# Shaping an antibody interface against an FlhE protein

The target is an FlhE family flagellar protein from Hafniaceae, possibly a single domain of it. Its site is a stretch of strand bearing arginine, cysteine and aromatic side chains, flanked by loops with several polar residues.

Target sequence: MGIPAGATIQDVVWRYQLLNPAPAGLAVQLCSPQRCFWLDSANGQSSALQGESAASPLTMTLQIPGKGVIYPPVRVVSQQVIVNYR

Starting antibody Fv: VH: QVQLVESGGGVVQPGRSLRLSCAASGFTLRLYDMHWVRQAPGKGLEWVAVMRALGGDTDYVDSVKGRFTISRDNSKNTLYLQMNRLRAEDTAVYYCARSISLLYPNGRRYGYFGMDVWGQGTTVTVSS VL: DIQMTQSPSSLSASVGDRVTITCRASQGISNGLGWYQQKPGKAPKRLIYAASNLDSGVPSRFSGSGSGTEFTLTISSVQPEDFVTYYCLQSYSFPWTFGGGTKVEIK

The predicted pose of the binder on its target:
Amino acid sequence: MGIPAGATIQDVVWRYQLLNPAPAGLAVQLCSPQRCFWLDSANGQSSALQGESAASPLTMTLQIPGKGVIYPPVRVVSQQVIVNYR
Amino acid sequence: QVQLVESGGGVVQPGRSLRLSCAASGFTLRLYDMHWVRQAPGKGLEWVAVMRALGGDTDYVDSVKGRFTISRDNSKNTLYLQMNRLRAEDTAVYYCARSISLLYPNGRRYGYFGMDVWGQGTTVTVSS
Amino acid sequence: DIQMTQSPSSLSASVGDRVTITCRASQGISNGLGWYQQKPGKAPKRLIYAASNLDSGVPSRFSGSGSGTEFTLTISSVQPEDFVTYYCLQSYSFPWTFGGGTKVEIK
């Protein structure tokens, strides 16, 4: 039992690394089960999920809007999300 | 460092058109919801239009629907408002503003944070 | 459309007074309410989001409360720089709508 019952997110801190430089048009979002927001950089902090349950699973999704043909694949070397709660 | 700068205001006759620009710096415009808000002389604030992040869904206050078009150019990191068939009541300072774009499963457009960054405004005067 | 009724439209206060401004929504908006300050000739600035969350860099004398349909901005001890105009904004659903504004004037 690491997270108190009823705890909610204050903010999240994230970082991801790509094997290659970010391709043009890359869009990265971070989601709770209820809502998503876009990441403006490879590392940062945001309160966009404030008020969500601190126990919520969070998912990072990387996409390149456009044609379905894959250029050199976006490869994620590492990713980390730290949830600050109260 | 995060900044919005509007331009393109001026004095025009009723029935004419203007295009406003809003140059964004310090952030990637296509990742945020972008808004136009206006304020008539001596009056309060009125929300005018939104363009949502990436997909670009738009919405407008009823008084401008069919006359105003919000758009953006992601390569220039710039938001636009095309204003056609201008009327005297469109006279106002026009602000661009951003909000954090939140995506909800049912398409809901709840703006938890409101508008966090504003430009200084550009003045549009519609008079004969 | 959601109508926002803001009151009072103006008020007079002395430095150090407690100031209270109210916004009422025509239908429930949960906590989708923000407070904005506007100095003459300047763009609005966000003070509070989601009814009660103080924006970064905003003095702690500002606070917000309420949910659903009735919301309050409080300035616990008004300072010389606070004699300006305040607006609420519902951002629960489009079209977003502002309250009519409250001008806080020096007595």

All structures and binding outcomes here are computed predictions, not assay measurements. H: and L: mark the binder's heavy and light chains, and unprefixed residues belong to the target. Numbering is sequential along each chain rather than following an antibody scheme. Each step alters the best design so far and is compared with it.

## CDR-H3 and the light-chain edge

Step 1 is H:p.Leu102Val/L:p.Asn53Thr. H:Leu102 grazes Arg35, Cys36, Phe37 and Ala48, while L:Asn53 in CDR-L2 hydrogen-bonds to Gln50. Predicted effect on affinity: detrimental. No reliable pose emerges. Both new side chains branch close to the backbone and may reach less well, but their effects cannot be separated.

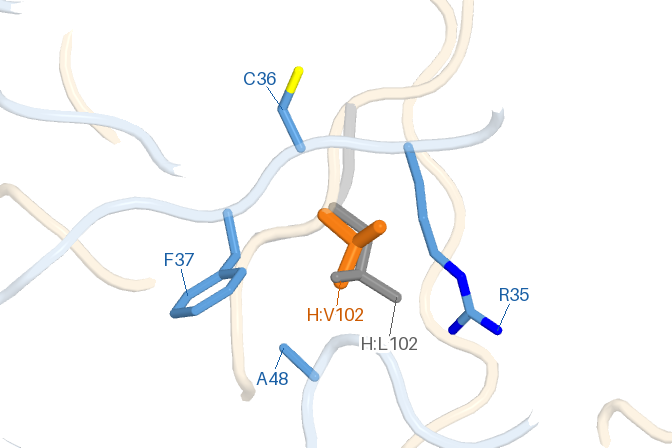
H:p.Leu102Val beside Arg35, Cys36, Phe37 and Ala48, with the old side chain gray, the new one orange and target residues blue. In every panel, a dashed line is a polar contact in that particular model; a bond that most other predictions lack is treated as absent in the text.

Step 2, H:p.Ser101Leu, replaces a serine in faint contact with Cys36, Phe37 and Trp38. The binder ends up with far worse predicted binding. Its placement becomes uncertain, perhaps because this position needs a small, uncharged side chain.

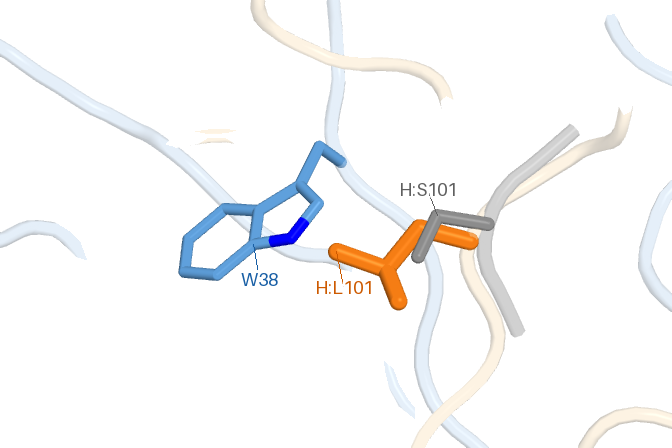
H:p.Ser101Leu beside Trp38.

## CDR-H1 and the far end of CDR-H3

Step 3 is H:p.Thr28His, at a CDR-H1 threonine that hydrogen-bonds to Asp40. The variant shows improved predicted binding and becomes the best design so far. Histidine bonds to Asp40 through both side chain and backbone, and also lies against it. A ring that can donate a hydrogen bond plausibly suits this carboxylate while covering more surface.

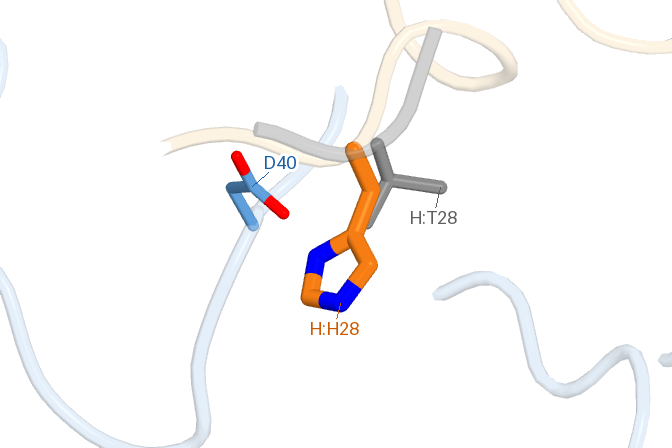
H:p.Thr28His beside Asp40.

Step 4, H:p.Phe113Arg, changes a CDR-H3 ring resting on Ala48. In this model, the swap appears to leave the binder worse at binding. Arginine keeps that contact and hydrogen-bonds to the backbone of Ser47 and Ala48, but brings positive charge near Arg35. H:Ile100 gains contact with Ala48, while H:Leu102 loses its packing on Arg35 and H:Leu103 on Cys36. Repulsion and looser packing probably outweigh the new bonds.

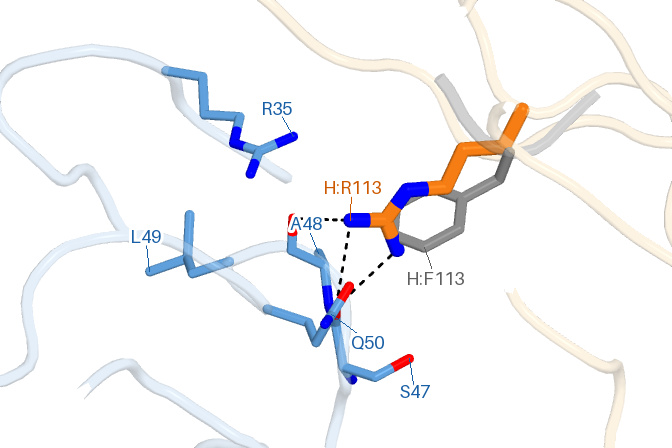
H:p.Phe113Arg beside Arg35, Ser47, Ala48 and Gln50.

Step 5 is H:p.Leu31Ile/H:p.Phe113Arg. H:Leu31 in CDR-H1 lies against Trp38 and Asp40, and H:Phe113 against Ala48. After these swaps, a large loss in affinity is expected. The complex has no dependable pose. Arginine alone costs less, suggesting that isoleucine's different branching adds to the damage.

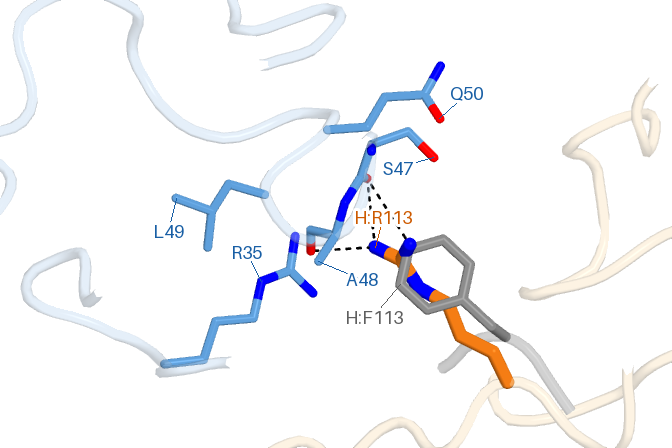
H:p.Phe113Arg beside Arg35, Ser47, Ala48 and Gln50.

Step 6, H:p.Leu31Phe/H:p.Phe113Tyr, revisits the same contacts with Trp38, Asp40 and Ala48. Predicted effect on affinity: detrimental. H:Phe31 keeps leucine's partners and adds Ala27, and H:Tyr113 bonds to the backbone of Ser47 and Ala48. However, L:Asn53 loses its bond to Gln50. The larger side chains may shift the binder, though neither can be singled out.

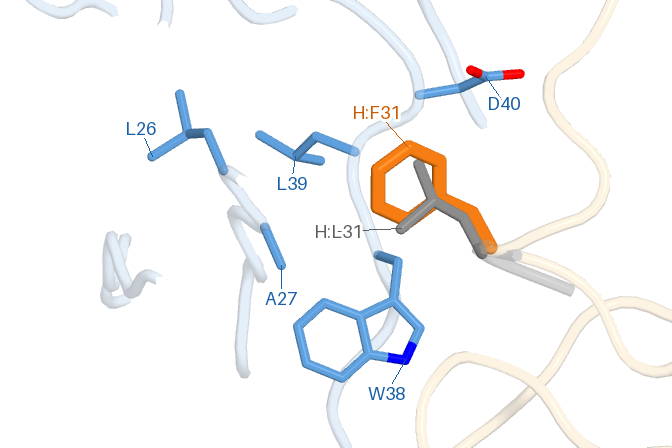
H:p.Leu31Phe beside Ala27, Trp38 and Asp40.

Step 7 is H:p.Phe27Glu/H:p.Leu31Ala. H:Phe27 only brushes Asp40, whereas H:Leu31 sits against both Asp40 and Trp38. The binder ends up binding far worse in the prediction, with no settled pose. Glutamate may repel Asp40, and alanine may leave Trp38 poorly covered.

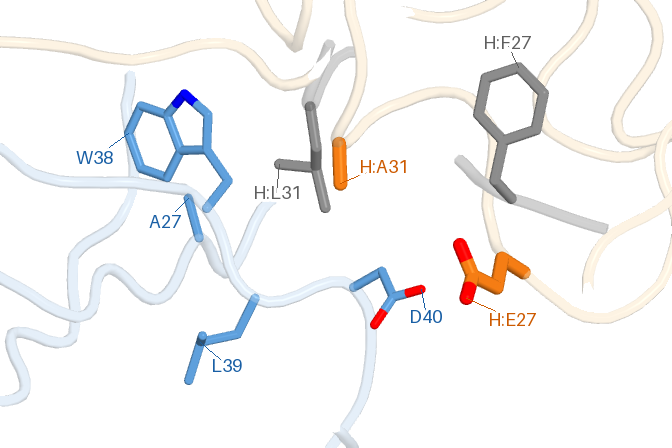
H:p.Phe27Glu/H:p.Leu31Ala beside Trp38 and Asp40.

Step 8, H:p.Leu31His/H:p.Phe113Gly, replaces the leucine on Trp38 and Asp40 and the ring on Ala48. The variant shows sharply reduced predicted binding and cannot be placed reliably. A polar ring at one position and no side chain at the other may weaken both hydrophobic contacts.

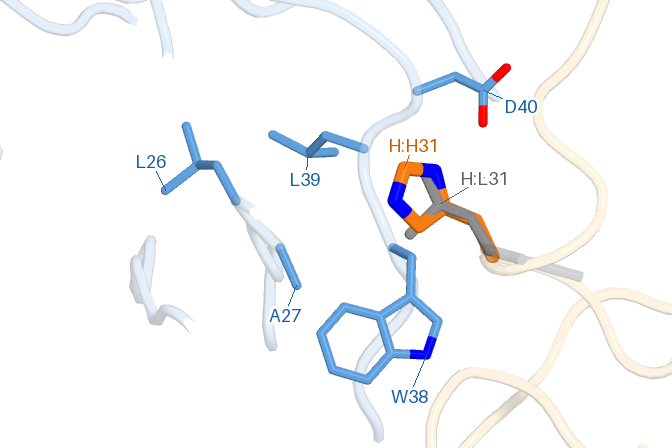
H:p.Leu31His beside Ala27, Trp38 and Asp40.

## Contacts along the target strands and their flanking loops

Step 9 is H:p.Arg30Ile/H:p.Pro105Gly. H:Arg30 in CDR-H1 touches Gly25 and hydrogen-bonds to the Leu26 backbone, while H:Pro105 in CDR-H3 rests on Gln34. In this model, the binder appears much worse at binding. Its pose is unresolved. Isoleucine cannot make arginine's bond, and glycine may loosen a loop that proline stiffens; either could matter.

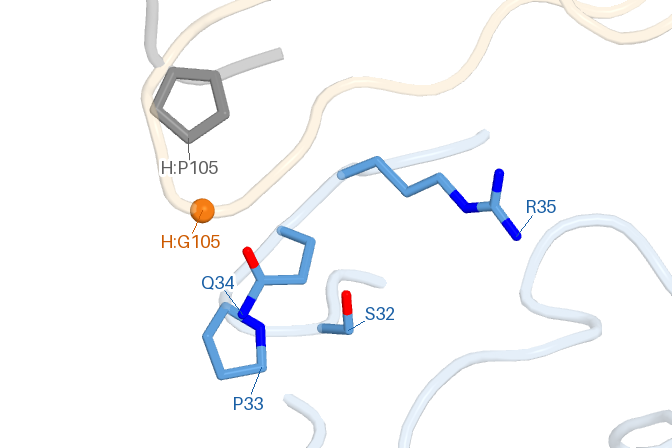
H:p.Pro105Gly, laid onto the earlier design's pose, beside Pro33, Gln34 and Arg35.

Step 10, H:p.Leu54Phe, changes a CDR-H2 leucine nestled against Ala27, Trp38 and Pro65. After the swap, a large loss in affinity is predicted. No trustworthy pose remains to explain it, but the ring may fit poorly with the surrounding side chains as they stand.

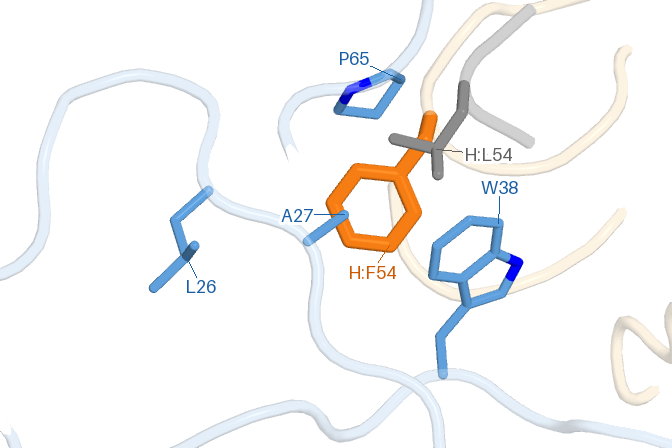
H:p.Leu54Phe beside Ala27, Trp38 and Pro65.

Step 11 is H:p.Tyr104Phe/L:p.Tyr49Arg. H:Tyr104 in CDR-H3 lies on Arg35, and the framework residue L:Tyr49 hydrogen-bonds to Gln50. Predicted effect on affinity: detrimental. H:Phe104 stays on Arg35, but L:Arg49 merely skims Ser47 and Gln50, and H:Leu103 no longer packs against Cys36. New packing by H:Tyr32 on Asp40, H:Ile100 on Ala48 and L:Asn53 on Gln50 apparently fails to compensate.

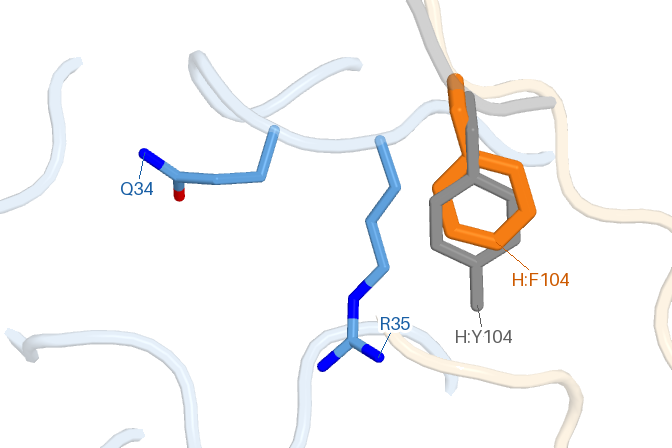
H:p.Tyr104Phe beside Gln34 and Arg35.

Step 12 is H:p.Leu54Tyr/H:p.Ser101Asp. The leucine contacts Ala27, Trp38 and Pro65, and the serine lightly touches Cys36, Phe37 and Trp38. The binder ends up with far weaker predicted binding and no convincing pose. Both swaps add bulk and polarity near Trp38, which may suit this hydrophobic patch poorly.

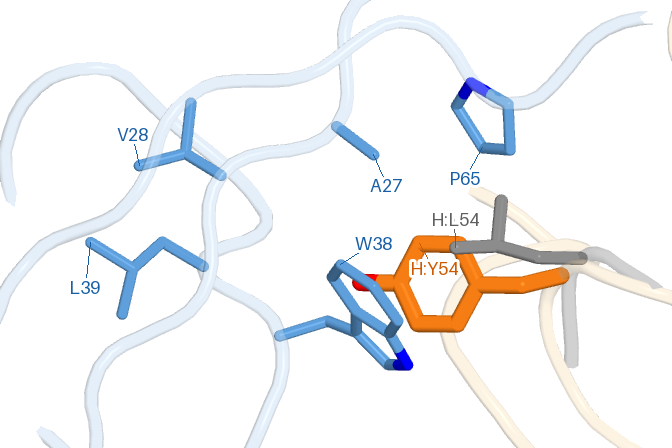
H:p.Leu54Tyr, laid onto the earlier design's pose, beside Ala27, Trp38 and Pro65.

Step 13, H:p.Leu103Phe, alters a CDR-H3 residue that lies against Cys36 and Trp38 and shares a backbone-to-backbone hydrogen bond with Cys36. The variant shows essentially unchanged predicted binding and is not carried forward. The ring preserves those contacts and reaches Gln29 and Phe37. H:Pro105 gains Pro33 and Cys36, and H:Tyr110 bonds to Arg35, but H:Tyr104 leaves Arg35. Gains and losses seem to balance.

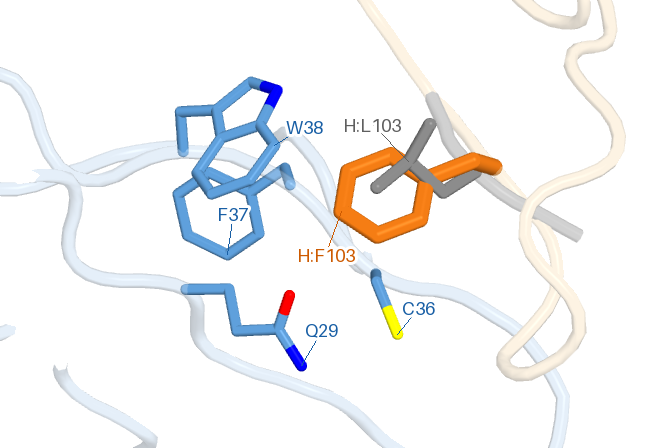
H:p.Leu103Phe beside Gln29, Cys36, Phe37 and Trp38.

Step 14 is H:p.Ser101Trp/L:p.Tyr49Thr. The serine grazes the strand from Cys36 to Trp38, and the tyrosine bonds to Gln50. In this model, the swaps appear to leave the binder far worse at binding. The pose is uncertain. Tryptophan may crowd the strand, and threonine is probably too short to reach Gln50.

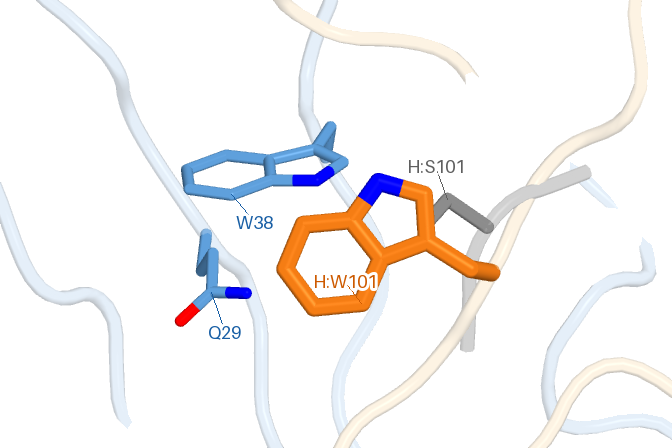
H:p.Ser101Trp beside Gln29 and Trp38.

Step 15, H:p.Ser101Asp/H:p.Phe113Tyr, changes that same serine and the ring on Ala48. After these swaps, a steep loss in affinity is expected, and no reliable pose is found. Tyrosine is compatible with a pose in step 6, so suspicion falls on the charged aspartate, although it is never tested alone.

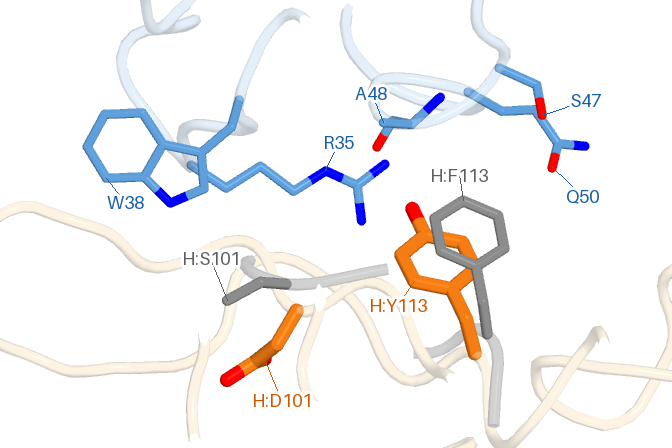
H:p.Ser101Asp/H:p.Phe113Tyr, laid onto the earlier design's pose, beside Arg35, Trp38, Ser47 and Ala48.

Step 16 is H:p.Leu54Phe/H:p.Leu103Phe. H:Leu54 touches Ala27, Trp38 and Pro65, while H:Leu103 touches Trp38 and packs and bonds with Cys36. Predicted effect on affinity: beneficial, and both swaps are kept. H:Phe54 retains leucine's partners, and H:Phe103 adds Gln29 and Phe37 while keeping the backbone bond. H:Tyr32 now bonds to Asp40 and H:Pro105 gains Pro33 and Cys36, though H:Tyr104 leaves Arg35.

Separately, these swaps are predicted to be very harmful and neutral, so the gain belongs to the pair. Both rings touch Trp38, and H:Phe103 may seat the binder in a way that accommodates H:Phe54.

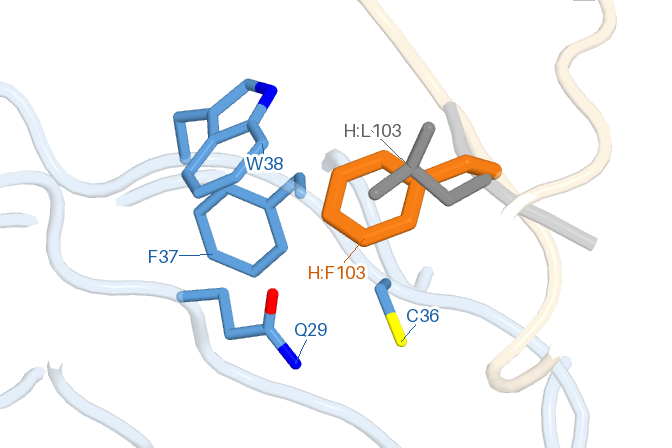
H:p.Leu103Phe beside Gln29, Cys36, Phe37 and Trp38.

## The whole interface

The best design overall carries H:p.Thr28His/H:p.Leu54Phe/H:p.Leu103Phe. It is predicted to bind far better than the start, with moderate confidence in the interface.

Final sequence: VH: QVQLVESGGGVVQPGRSLRLSCAASGFHLRLYDMHWVRQAPGKGLEWVAVMRAFGGDTDYVDSVKGRFTISRDNSKNTLYLQMNRLRAEDTAVYYCARSISLFYPNGRRYGYFGMDVWGQGTTVTVSS VL: DIQMTQSPSSLSASVGDRVTITCRASQGISNGLGWYQQKPGKAPKRLIYAASNLDSGVPSRFSGSGSGTEFTLTISSVQPEDFVTYYCLQSYSFPWTFGGGTKVEIK

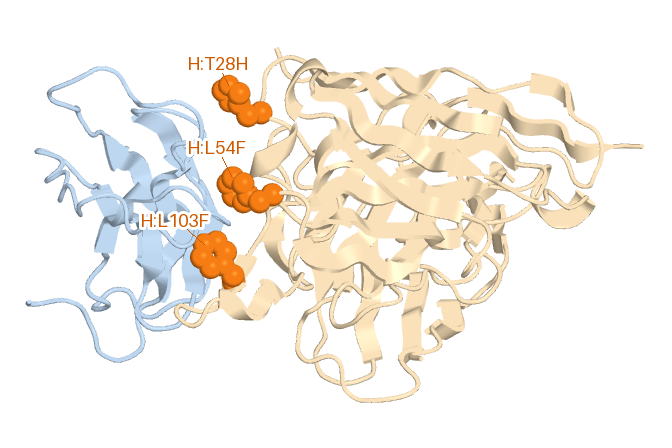
The final complex, with the target pale blue, the binder pale orange and side chains that differ from the start as orange spheres.

The predictions favor hydrophobic cover around Trp38: leucine at H:31 and phenylalanines at H:54 and H:103 together, with H:103 bonding to the Cys36 backbone. They favor hydrogen-bond donors at the rim, with H:His28 and H:Tyr32 at Asp40, H:Arg30 at the Leu26 backbone and H:Tyr110 at Arg35. H:Leu102 on Arg35, H:Pro105 on Pro33, Gln34 and Cys36, and H:Phe113 on Ala48 complete the surface. The light chain's early bonds to Gln50 are absent from the final interface.

The predictions argue against replacing the small H:Ser101 with a bulky or charged residue, putting positive charge at H:113 near Arg35, or enlarging H:54 on its own. Every variant that replaces H:Leu31 also fares worse, though each carries a second swap.